Target, an Archease domain-containing protein from an Acidimicrobiia bacterium: MDAYRQIAPTVFVAFGVTLPELFEHAASAGFSLVADPATITPTYSWPVVAPGDTMDELLVNWIGELALVAHEEGIVPSFFVVDRLEEGGVQGSLSGLPRDQEDTGGRLHGLTDPKPSIVVVPDGFWAEVHFDHRQ

Starting binder, a 121-residue nanobody (VHH): QVQLQESGGGLVQPGGSLRLSCAASGRTDNVLYMSWFRQAPGKEREFVAVAMVSNGRTFYADSVQGRFTVSRDDAKNTVYLQMNSLKPEDTAVYYCAISILFGPYRPERYWGQGTQVTVSA

In silico complex, binder last:
């Protein structure tokens, strides 16, 4: 199964063999709306941490924190790593390049309704994710 | 619209304790969580601890687990960081942050000005 598949302009189905991979692939899906990842060498890295009570809430907060860190640090990210995913929190990083003034891919703000519901299948995990992306 | 006032920093010897506090004022509807970060000279800002507003659940950086405790006072819109068994490596400016939801899941973050913690013999 592909890491993600776009099913509408701001809606993707993301897949991972593990929950950390699902989180990484959901992040890759969302930020593909901002820039082509093939054009962004993941040179600089920033840590990202988010709390949450359920895996669905953790996924929401993970994407929201990635969007905040990318904005605050002025980074166009192309690579995402989840180092720690457990009850109560997710910890990882985003990597990419500084945003220049000619970048016109808009801004990812996080997820929007409906809230994702992670589906467990024999081969892994998938979620339909709806992104808040603004031009 | 949101203002954060940090206090409690200072100079302490290794093995000592400090308690930081951060009071939030202004428009604090829909607070998702309150966090502590720190930045040592010449280093990137790093996560320390966070508390969720809805249920008080906490999460800590590995480097402070078991030594630091984050807590909240809902009535005062205040978050605390109790720092025990302090080490020289804990020397940094400590920043309070508050994450507020706009729309369904669109977080925005507001930062305090920081308070200096220095751990030296």
């Amino acid at each position: 199964m592909d890491a993600y598949r776009q099913i509408a302009p701001t809606v993707f189905v993301a897949f991972g063999v593990t929950l950390p991979e699902l989180f990484e692939h959901a992040a890759s899906a969302g930020f593909s709306l901002v820039a082509d990842p093939a054009t962004i060498t993941p040179t600089y890295s920033w840590p990202v941490v988010a709390p949450g009570d359920t895996m669905d809430e953790l996924l929401v907060n993970w994407i929201g924190e990635l969007a905040l860190v990318a904005h605050e640090e002025g980074i166009v990210p192309s690579f995402f790593v989840v180092d720690r995913l457990e009850e109560g929190g997710v910890q990882g990083s985003l990597s990419g390049l500084p945003r220049d003034q000619e970048d016109t891919g808009g801004r990812l703000h996080g997820l929007t309704d409906p809230k994702p519901s992670i589906v467990v299948v024999p081969d892994g995990f998938w979620a339909e994710v709806h992104f808040d992306h603004r031009q | 619209q949101v203002q954060l006032q940090e206090s409690g920093g200072g100079l302490v010897q290794p093995g000592g304790s400090l308690r930081l506090s951060c009071a939030a004022s202004g428009r604090t509807d829909n607070v998702l969580y309150m966090s502590w970060f720190r930045q040592a000279p010449g280093k990137e800002r790093e996560f320390v601890a966070v508390a969720m507003v809805s249920n008080g659940r906490t999460f800590y950086a590995d480097s402070v687990q078991g030594r630091f405790t984050v807590s909240r006072d809902d009535a005062k819109n205040t978050v605390y960081l109790q720092m025990n068994s302090l080490k020289p490596e804990d020397t940094a400016v400590y920043y309070c942050a508050i994450s507020i939801l706009f729309g369904p899941y669109r977080p925005e973050r507001y930062w305090g000005q920081g308070t200096q913690v220095t751990v030296s013999a």

The site spanned a helical face of the target carrying Glu65, Leu68 and Glu72, a strand and loop running from Val49 to Asp53, a patch from Arg84 to Gln91, and the region around His109 and Asp113. All structures and binding effects described here were computed, and none was measured. Each round made substitutions in the best design so far, called the parent. Residues are numbered sequentially along each chain, without an antibody numbering scheme.

Round 1 combined Tyr105→Trp, Arg106→Lys, Pro107→Thr and Arg109→Asp in CDR3. With these in place, the binder was predicted to fall far short of the parent, and no reliable pose emerged. In the parent, Tyr105 had hydrogen-bonded to target Asp113, Arg106 had rested on target His109, Pro107 had lain against target Gly64 and Leu68, and Arg109 had paired with target Glu65 and Glu72. An aspartate facing two glutamates was a plausible liability, but the four effects could not be separated.

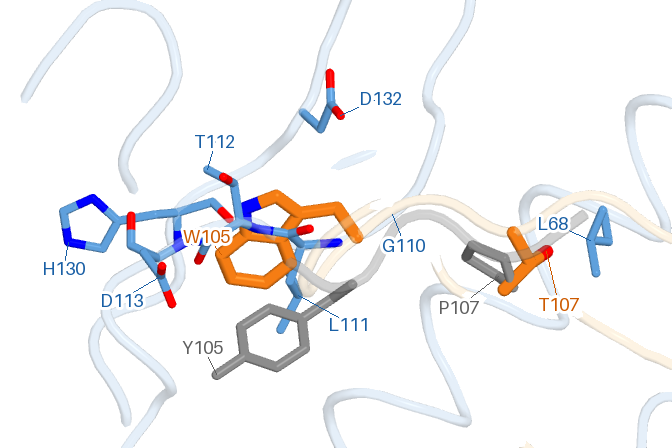
Tyr105→Trp and Pro107→Thr overlaid on the parent's pose near target Leu68, Leu111 and Asp113, with old side chains gray, new ones orange and target residues blue. In every panel, a dashed line is a polar contact in that particular model; the text follows the consensus of the predictions, so the two can differ.

Round 2 tested Glu108→Tyr in CDR3. Predicted binding by this variant trailed far behind that of the parent. Glu108 had formed a salt bridge with target Arg107, whereas the tyrosine variant could not be placed on the target with any certainty. The lost charge may have mattered, as may the difficulty of fitting a bulky ring into this part of the loop.

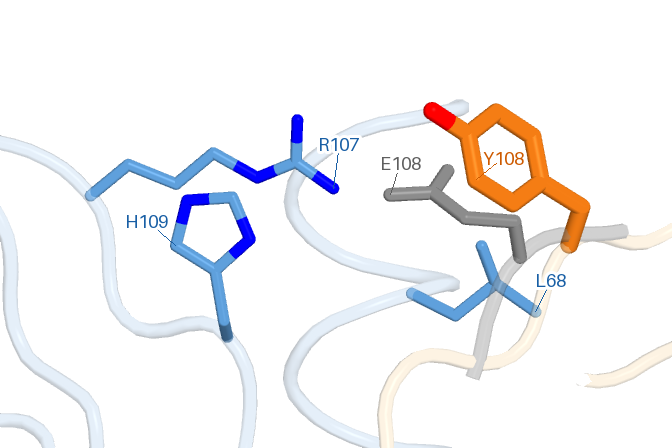
Glu108→Tyr beside target Leu68, Arg107 and His109.

Round 3 made Tyr33→Phe in CDR1, which likely disfavored complex formation by a wide margin. The ring still lay against target Pro51 and Glu65, but without a hydroxyl it could not hydrogen-bond to Glu65. Farther away, binder Pro104 lost touch with target Asp113, and binder Glu108 lost its salt bridge. Since only one oxygen had been removed, the hydrogen bond appeared to be important for seating the binder.

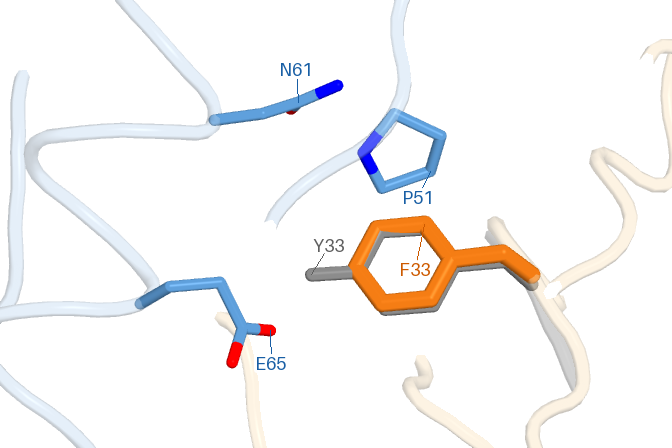
Tyr33→Phe with target Pro51, Asn61 and Glu65.

Round 4 introduced Arg106→Leu in CDR3. As far as predicted binding went, it was detrimental. The arginine had leaned on target His109, with its positive charge close to that of target Arg134. Leucine removed the repulsion but only grazed either residue. Binder Arg109 gained some packing on target Glu72, while binder Pro104 and Tyr105 lost contacts with target Asp113, Val60 and Lys115. Relief of the charge apparently did not make up for a looser fit.

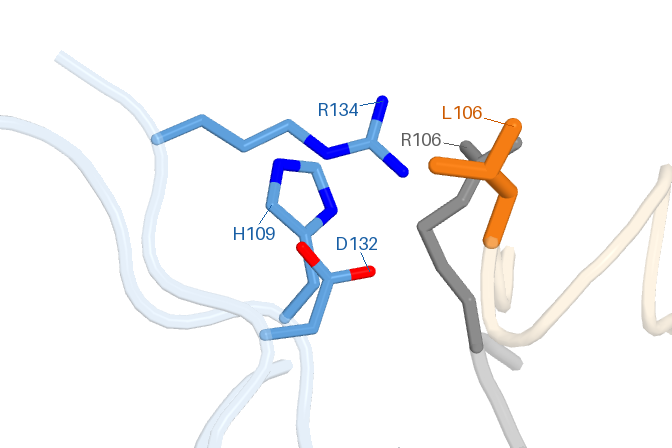
Arg106→Leu among target His109, Asp132 and Arg134.

Round 5 tried Arg106→Asp, which was predicted to weaken binding sharply. The arginine's contact with target His109 gave way to a complex with no dependable pose. An acid might have been expected to pair with target Arg134, but target Asp132 also lay nearby and may have repelled it.

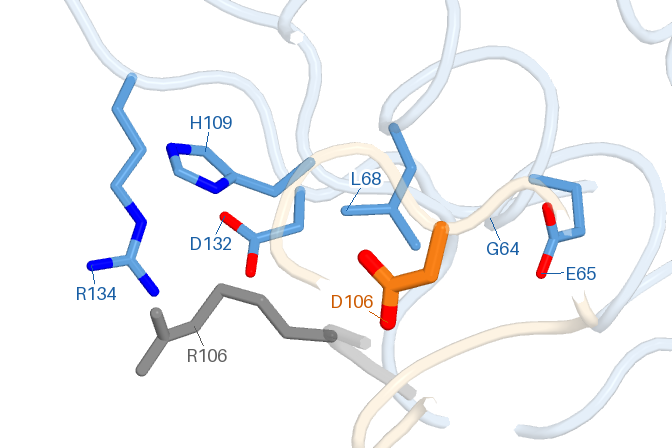
Arg106→Asp superimposed on the parent's pose, with target His109, Asp132 and Arg134.

Round 6 turned to Arg109→Tyr in CDR3. With this substitution, the modelled binder badly underperformed the parent and found no settled position. Arginine suited the target's helix well, with a long side chain that lay on Leu68 and a charged tip that reached both Glu65 and Glu72. Tyrosine could offer a hydrophobic surface but neither salt bridge, which probably explained the loss.

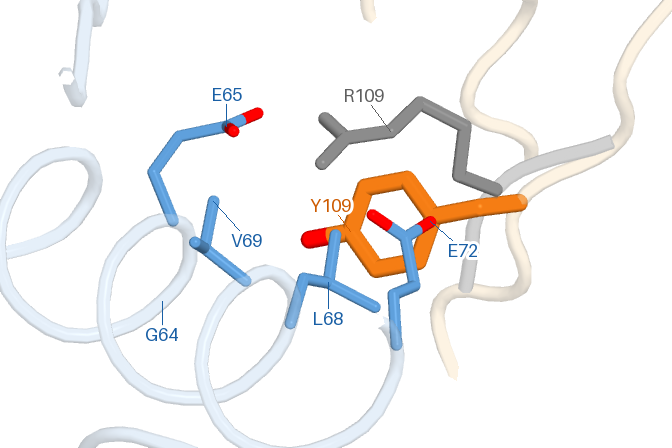
Arg109→Tyr placed in the parent's pose, facing target Glu65, Leu68 and Glu72.

Round 7 tested Arg106→Gly. Computed binding by this variant surpassed that of the parent. The side-chain contact with target His109 and the repulsion from target Arg134 both disappeared, and the glycine backbone hydrogen-bonded to target Asp132. Binder Pro104 gained a backbone hydrogen bond to target Thr112, and binder Tyr105 moved from target Val60 and Leu111 onto Asp132. In CDR2, Phe59 lost contact with target Arg84. Because leucine and aspartate had also removed the positive charge, the benefit probably came from glycine's small size and flexibility, which let the backbone approach the target. This variant became the parent.

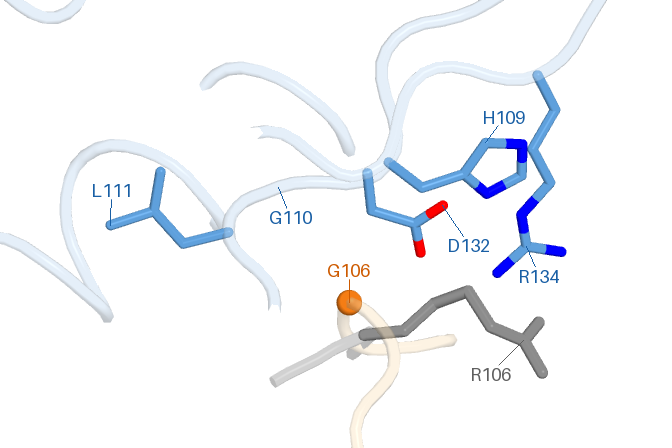
Arg106→Gly next to target His109, Asp132 and Arg134.

Round 8 made Tyr33→Leu, which likely worked strongly against complex formation. The parent's tyrosine had touched target Pro51, Asn61 and Glu65 and donated a hydrogen bond to Glu65. Leucine kept some hydrophobic character but offered neither the flat ring nor the hydroxyl, and its model gave no trustworthy pose. As with phenylalanine, a nonpolar side chain alone seemed insufficient.

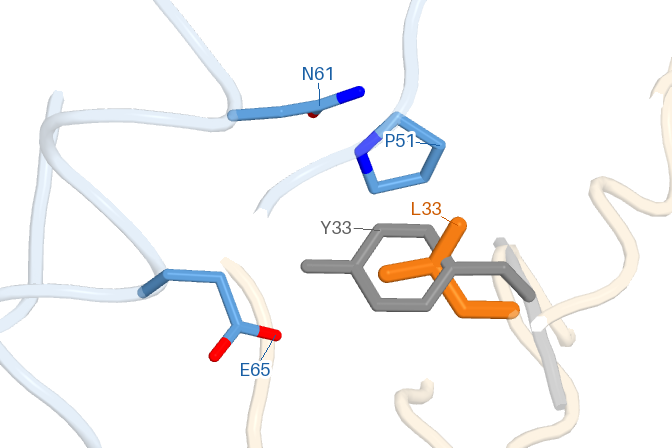
Tyr33→Leu overlaid on the parent's pose at target Pro51, Asn61 and Glu65.

Round 9 introduced Phe59→Glu in CDR2. For predicted binding to the target, it was highly detrimental. The phenyl ring had covered target Val49, Gly88, Gly89 and Gln91, where the two glycines left room for a broad side chain to lie close to the backbone. The variant docked in a different pose, with Glu59 against target Ala8. The original patch, largely nonpolar and close to target Glu86, was presumably a poor place to bury an acid.

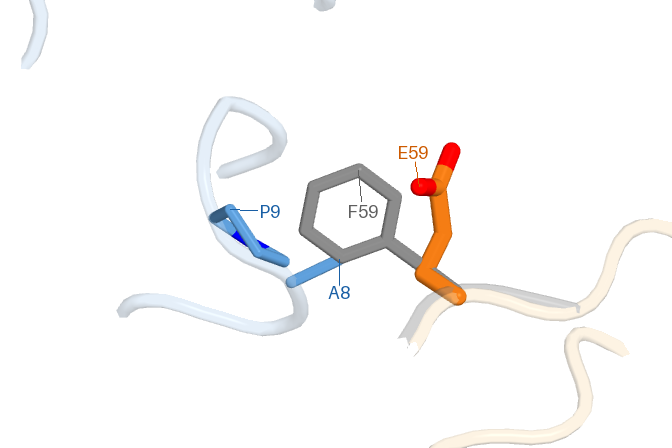
Phe59→Glu near target Ala8 and Pro9, with the parent laid onto the variant's pose.

Round 10 tried Met52→Leu in CDR2, which was predicted to improve binding. Methionine had rested on target Pro51 and Gly52. Leucine kept both contacts and added one with target Asp53. A branched, less flexible side chain of similar size may have fitted this loop more snugly. The substitution was carried forward.

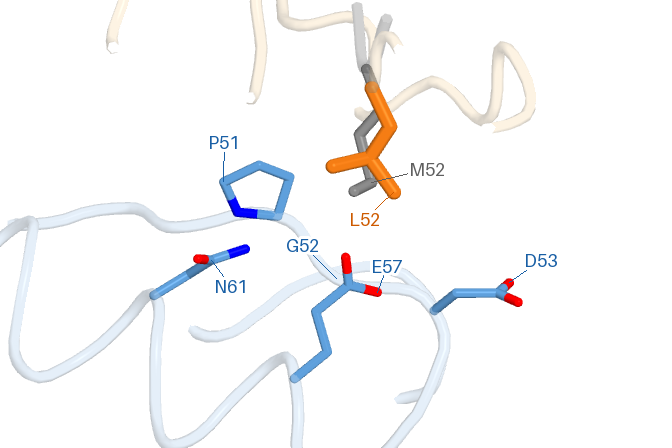
Met52→Leu against target Pro51, Gly52 and Asp53.

Round 11 combined Leu32→Tyr in CDR1, Phe59→Thr in CDR2, and Pro104→Arg and Tyr105→Gln in CDR3. With all four in place, the binder was computed to perform far below the parent, and its position on the target was unresolved. Leu32 had only brushed target Asn61, but Phe59 had covered the patch at target Val49, Pro104 had made a backbone hydrogen bond to target Thr112, and Tyr105 had lain on target Asp132. Losing two aromatic rings and a rigid proline could have been costly, though no single substitution could be blamed.

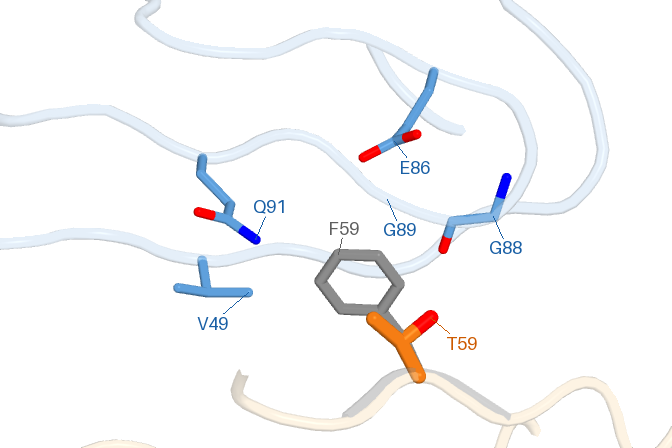
Phe59→Thr shown in the parent's pose, with target Val49, Gly88, Gly89 and Gln91.

Round 12 tested Leu52→Glu. Predicted binding by this variant lagged far behind that of the parent. Leucine's packing on target Pro51, Gly52 and Asp53 was replaced by no convincing arrangement. Glutamate would have put a negative charge on a nonpolar contact, close to target Asp53 and Glu57, so both burial and repulsion probably counted against it.

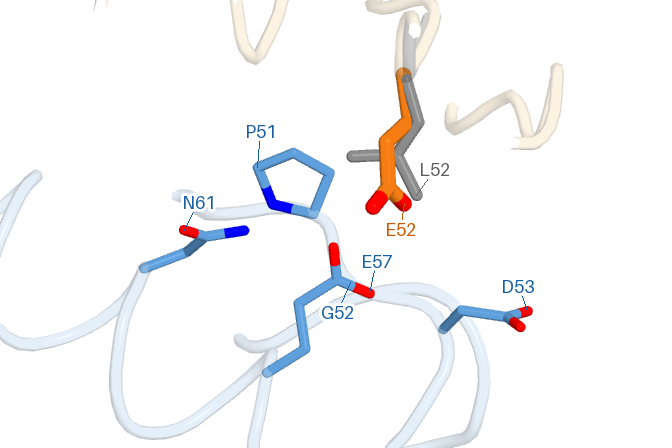
Leu52→Glu superimposed on the parent's pose near target Pro51, Asp53 and Glu57.

Round 13 made Leu101→Arg in CDR3, which likely favored complex formation. Leucine had made no consistent contact with the target, whereas the longer arginine reached target Asp113 and formed a salt bridge. It also came close to the positive charge of target Lys115, but the new pairing seemed to outweigh that cost. The arginine was kept in the next parent.

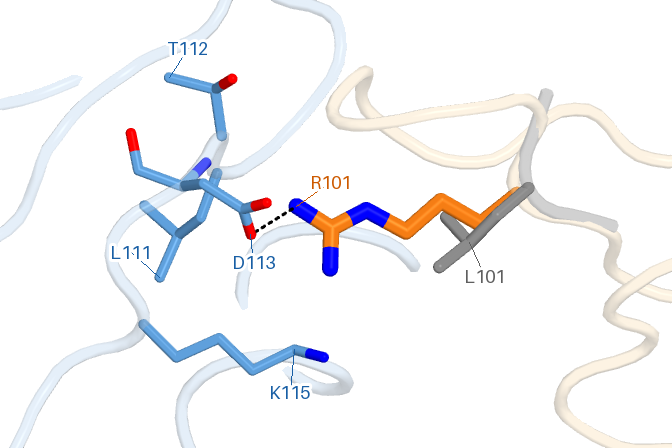
Leu101→Arg beside target Asp113 and Lys115.

Round 14 applied Glu108→Tyr to this newer parent. As far as modelled binding went, it was severely detrimental. Here Glu108 had no salt bridge to lose and made only glancing contact with target Leu68. Tyrosine gained a hydrogen bond to target Arg134, but binder Arg101 moved away from target Asp113 and Lys115, trading its salt bridge for a hydrogen bond to the backbone of target Leu111. Together with round 2, this suggested that the ring disturbed the way CDR3 sat on the target.

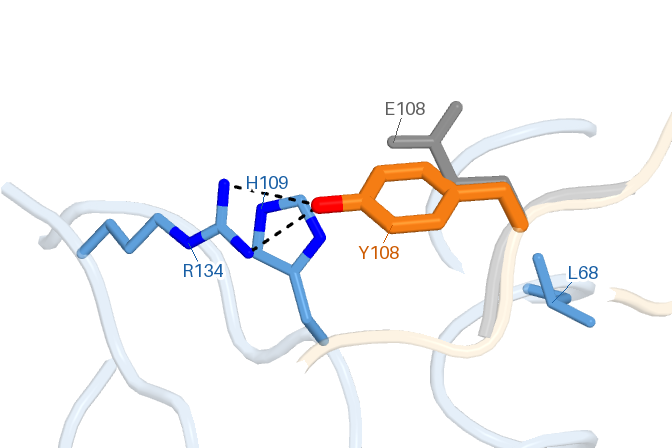
Glu108→Tyr with target Leu68, His109 and Arg134.

Round 15 tried Tyr33→Asp, which was predicted to weaken binding greatly and yielded no reliable pose. Aspartate was too short to reproduce the ring's packing on target Pro51 and Asn61, and it set a negative charge near target Glu65, where tyrosine had donated a hydrogen bond. The three replacements tried here all pointed to a need for a ring that carries a hydroxyl.

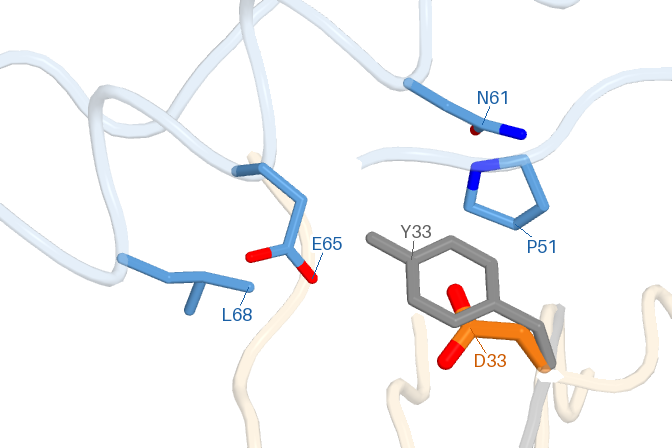
Tyr33→Asp placed in the parent's pose, facing target Pro51, Asn61 and Glu65.

Round 16 combined Val31→Ala in CDR1 with Ser99→Val, Ile100→Val and Phe102→Val in CDR3. With these in place, the binder was predicted to outperform the parent. Ser99 had just skimmed target Glu65 and Leu68, whereas Val99 packed against Leu68, a natural partner for a small hydrophobic side chain. Positions 31, 100 and 102 had no lasting target contact before or after. The new packing was the visible gain, but the other substitutions may have helped shape the loops, and none was tested alone. All four were carried forward.

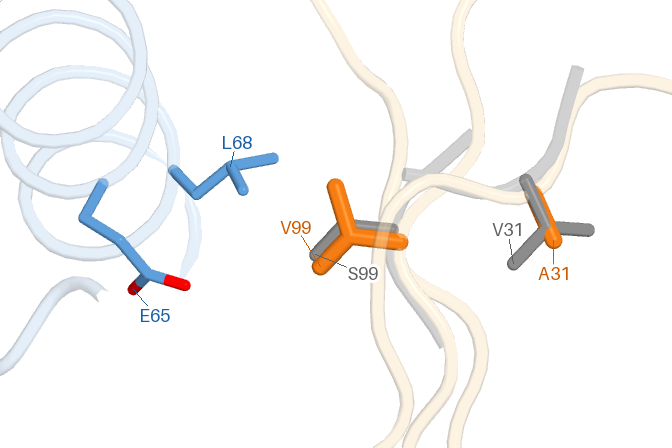
Ser99→Val and Val31→Ala, shown with target Glu65 and Leu68.

Round 17 tested Leu52→Phe. Computed binding by this variant fell far below that of the parent. Phenylalanine touched the same target residues as leucine, namely Pro51, Gly52 and Asp53. However, binder Tyr33 lost its contact with target Asn61, and binder Arg57 no longer packed on target Asp53. The larger ring may have crowded these neighbors out of place.

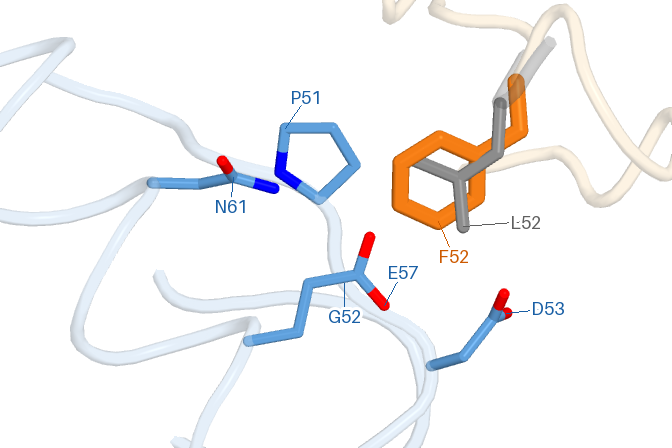
Leu52→Phe against target Pro51, Gly52 and Asp53, with Asn61 nearby.

Round 18 applied Arg109→Tyr to the current parent, where it likely disfavored complex formation strongly. Arg109 had still been pairing with target Glu65 and Glu72 and lying on Leu68, and the tyrosine variant again lacked a dependable pose. The gains made elsewhere since round 6 did not appear to compensate for losing those salt bridges.

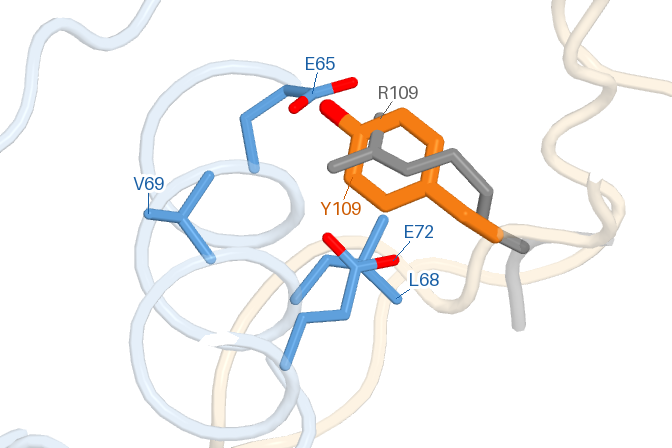
Arg109→Tyr overlaid on the parent's pose at target Glu65, Leu68 and Glu72.

The best design overall came from round 16 and carried Val31→Ala, Met52→Leu, Ser99→Val, Ile100→Val, Leu101→Arg, Phe102→Val and Arg106→Gly. It was predicted to bind far better than the starting nanobody, and its interface was modelled with confidence.

Final sequence: QVQLQESGGGLVQPGGSLRLSCAASGRTDNALYMSWFRQAPGKEREFVAVALVSNGRTFYADSVQGRFTVSRDDAKNTVYLQMNSLKPEDTAVYYCAIVVRVGPYGPERYWGQGTQVTVSA

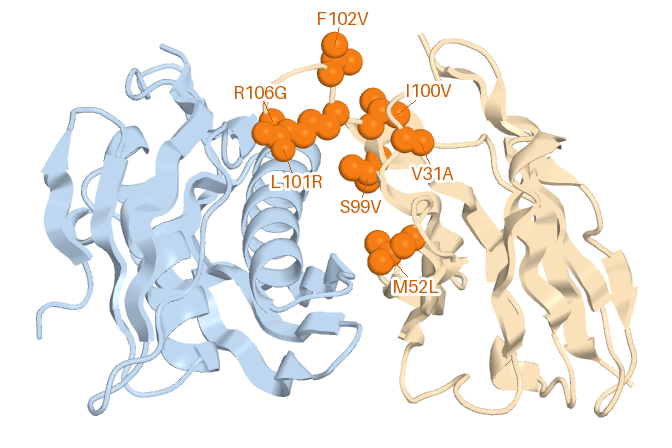
The whole final complex, with the target pale blue, the binder pale orange and the side chains that differ from the start as orange spheres.

On the target's helical face, the predictions favored a binder that satisfied the glutamates and covered Leu68. That meant tyrosine at binder position 33, with its hydroxyl on target Glu65, and arginine at 109, bridging target Glu65 and Glu72. Binder Val99 and Pro107 added nonpolar packing on Leu68, though neither was tested in isolation.

In CDR2, the predictions favored a medium-sized aliphatic side chain at 52, with leucine the best of those tried against target Pro51 to Asp53, and the retention of phenylalanine at 59 over target Val49, Gly88 and Gly89. In CDR3, they favored arginine at 101 to reach target Asp113 and glycine at 106 to bring the backbone up to target Asp132. Other contacts were present but never varied, including binder Asn55 and Arg57 with target Asp53, Asp62 with target Arg84, and Trp111 with target Glu72.

The predictions argued against acids at binder positions 33, 52, 59 and 106, against phenylalanine at 52 and tyrosine at 108 or 109, and against purely nonpolar replacements at 33. They favored keeping the existing anchors and adding contacts that left their neighbors in place.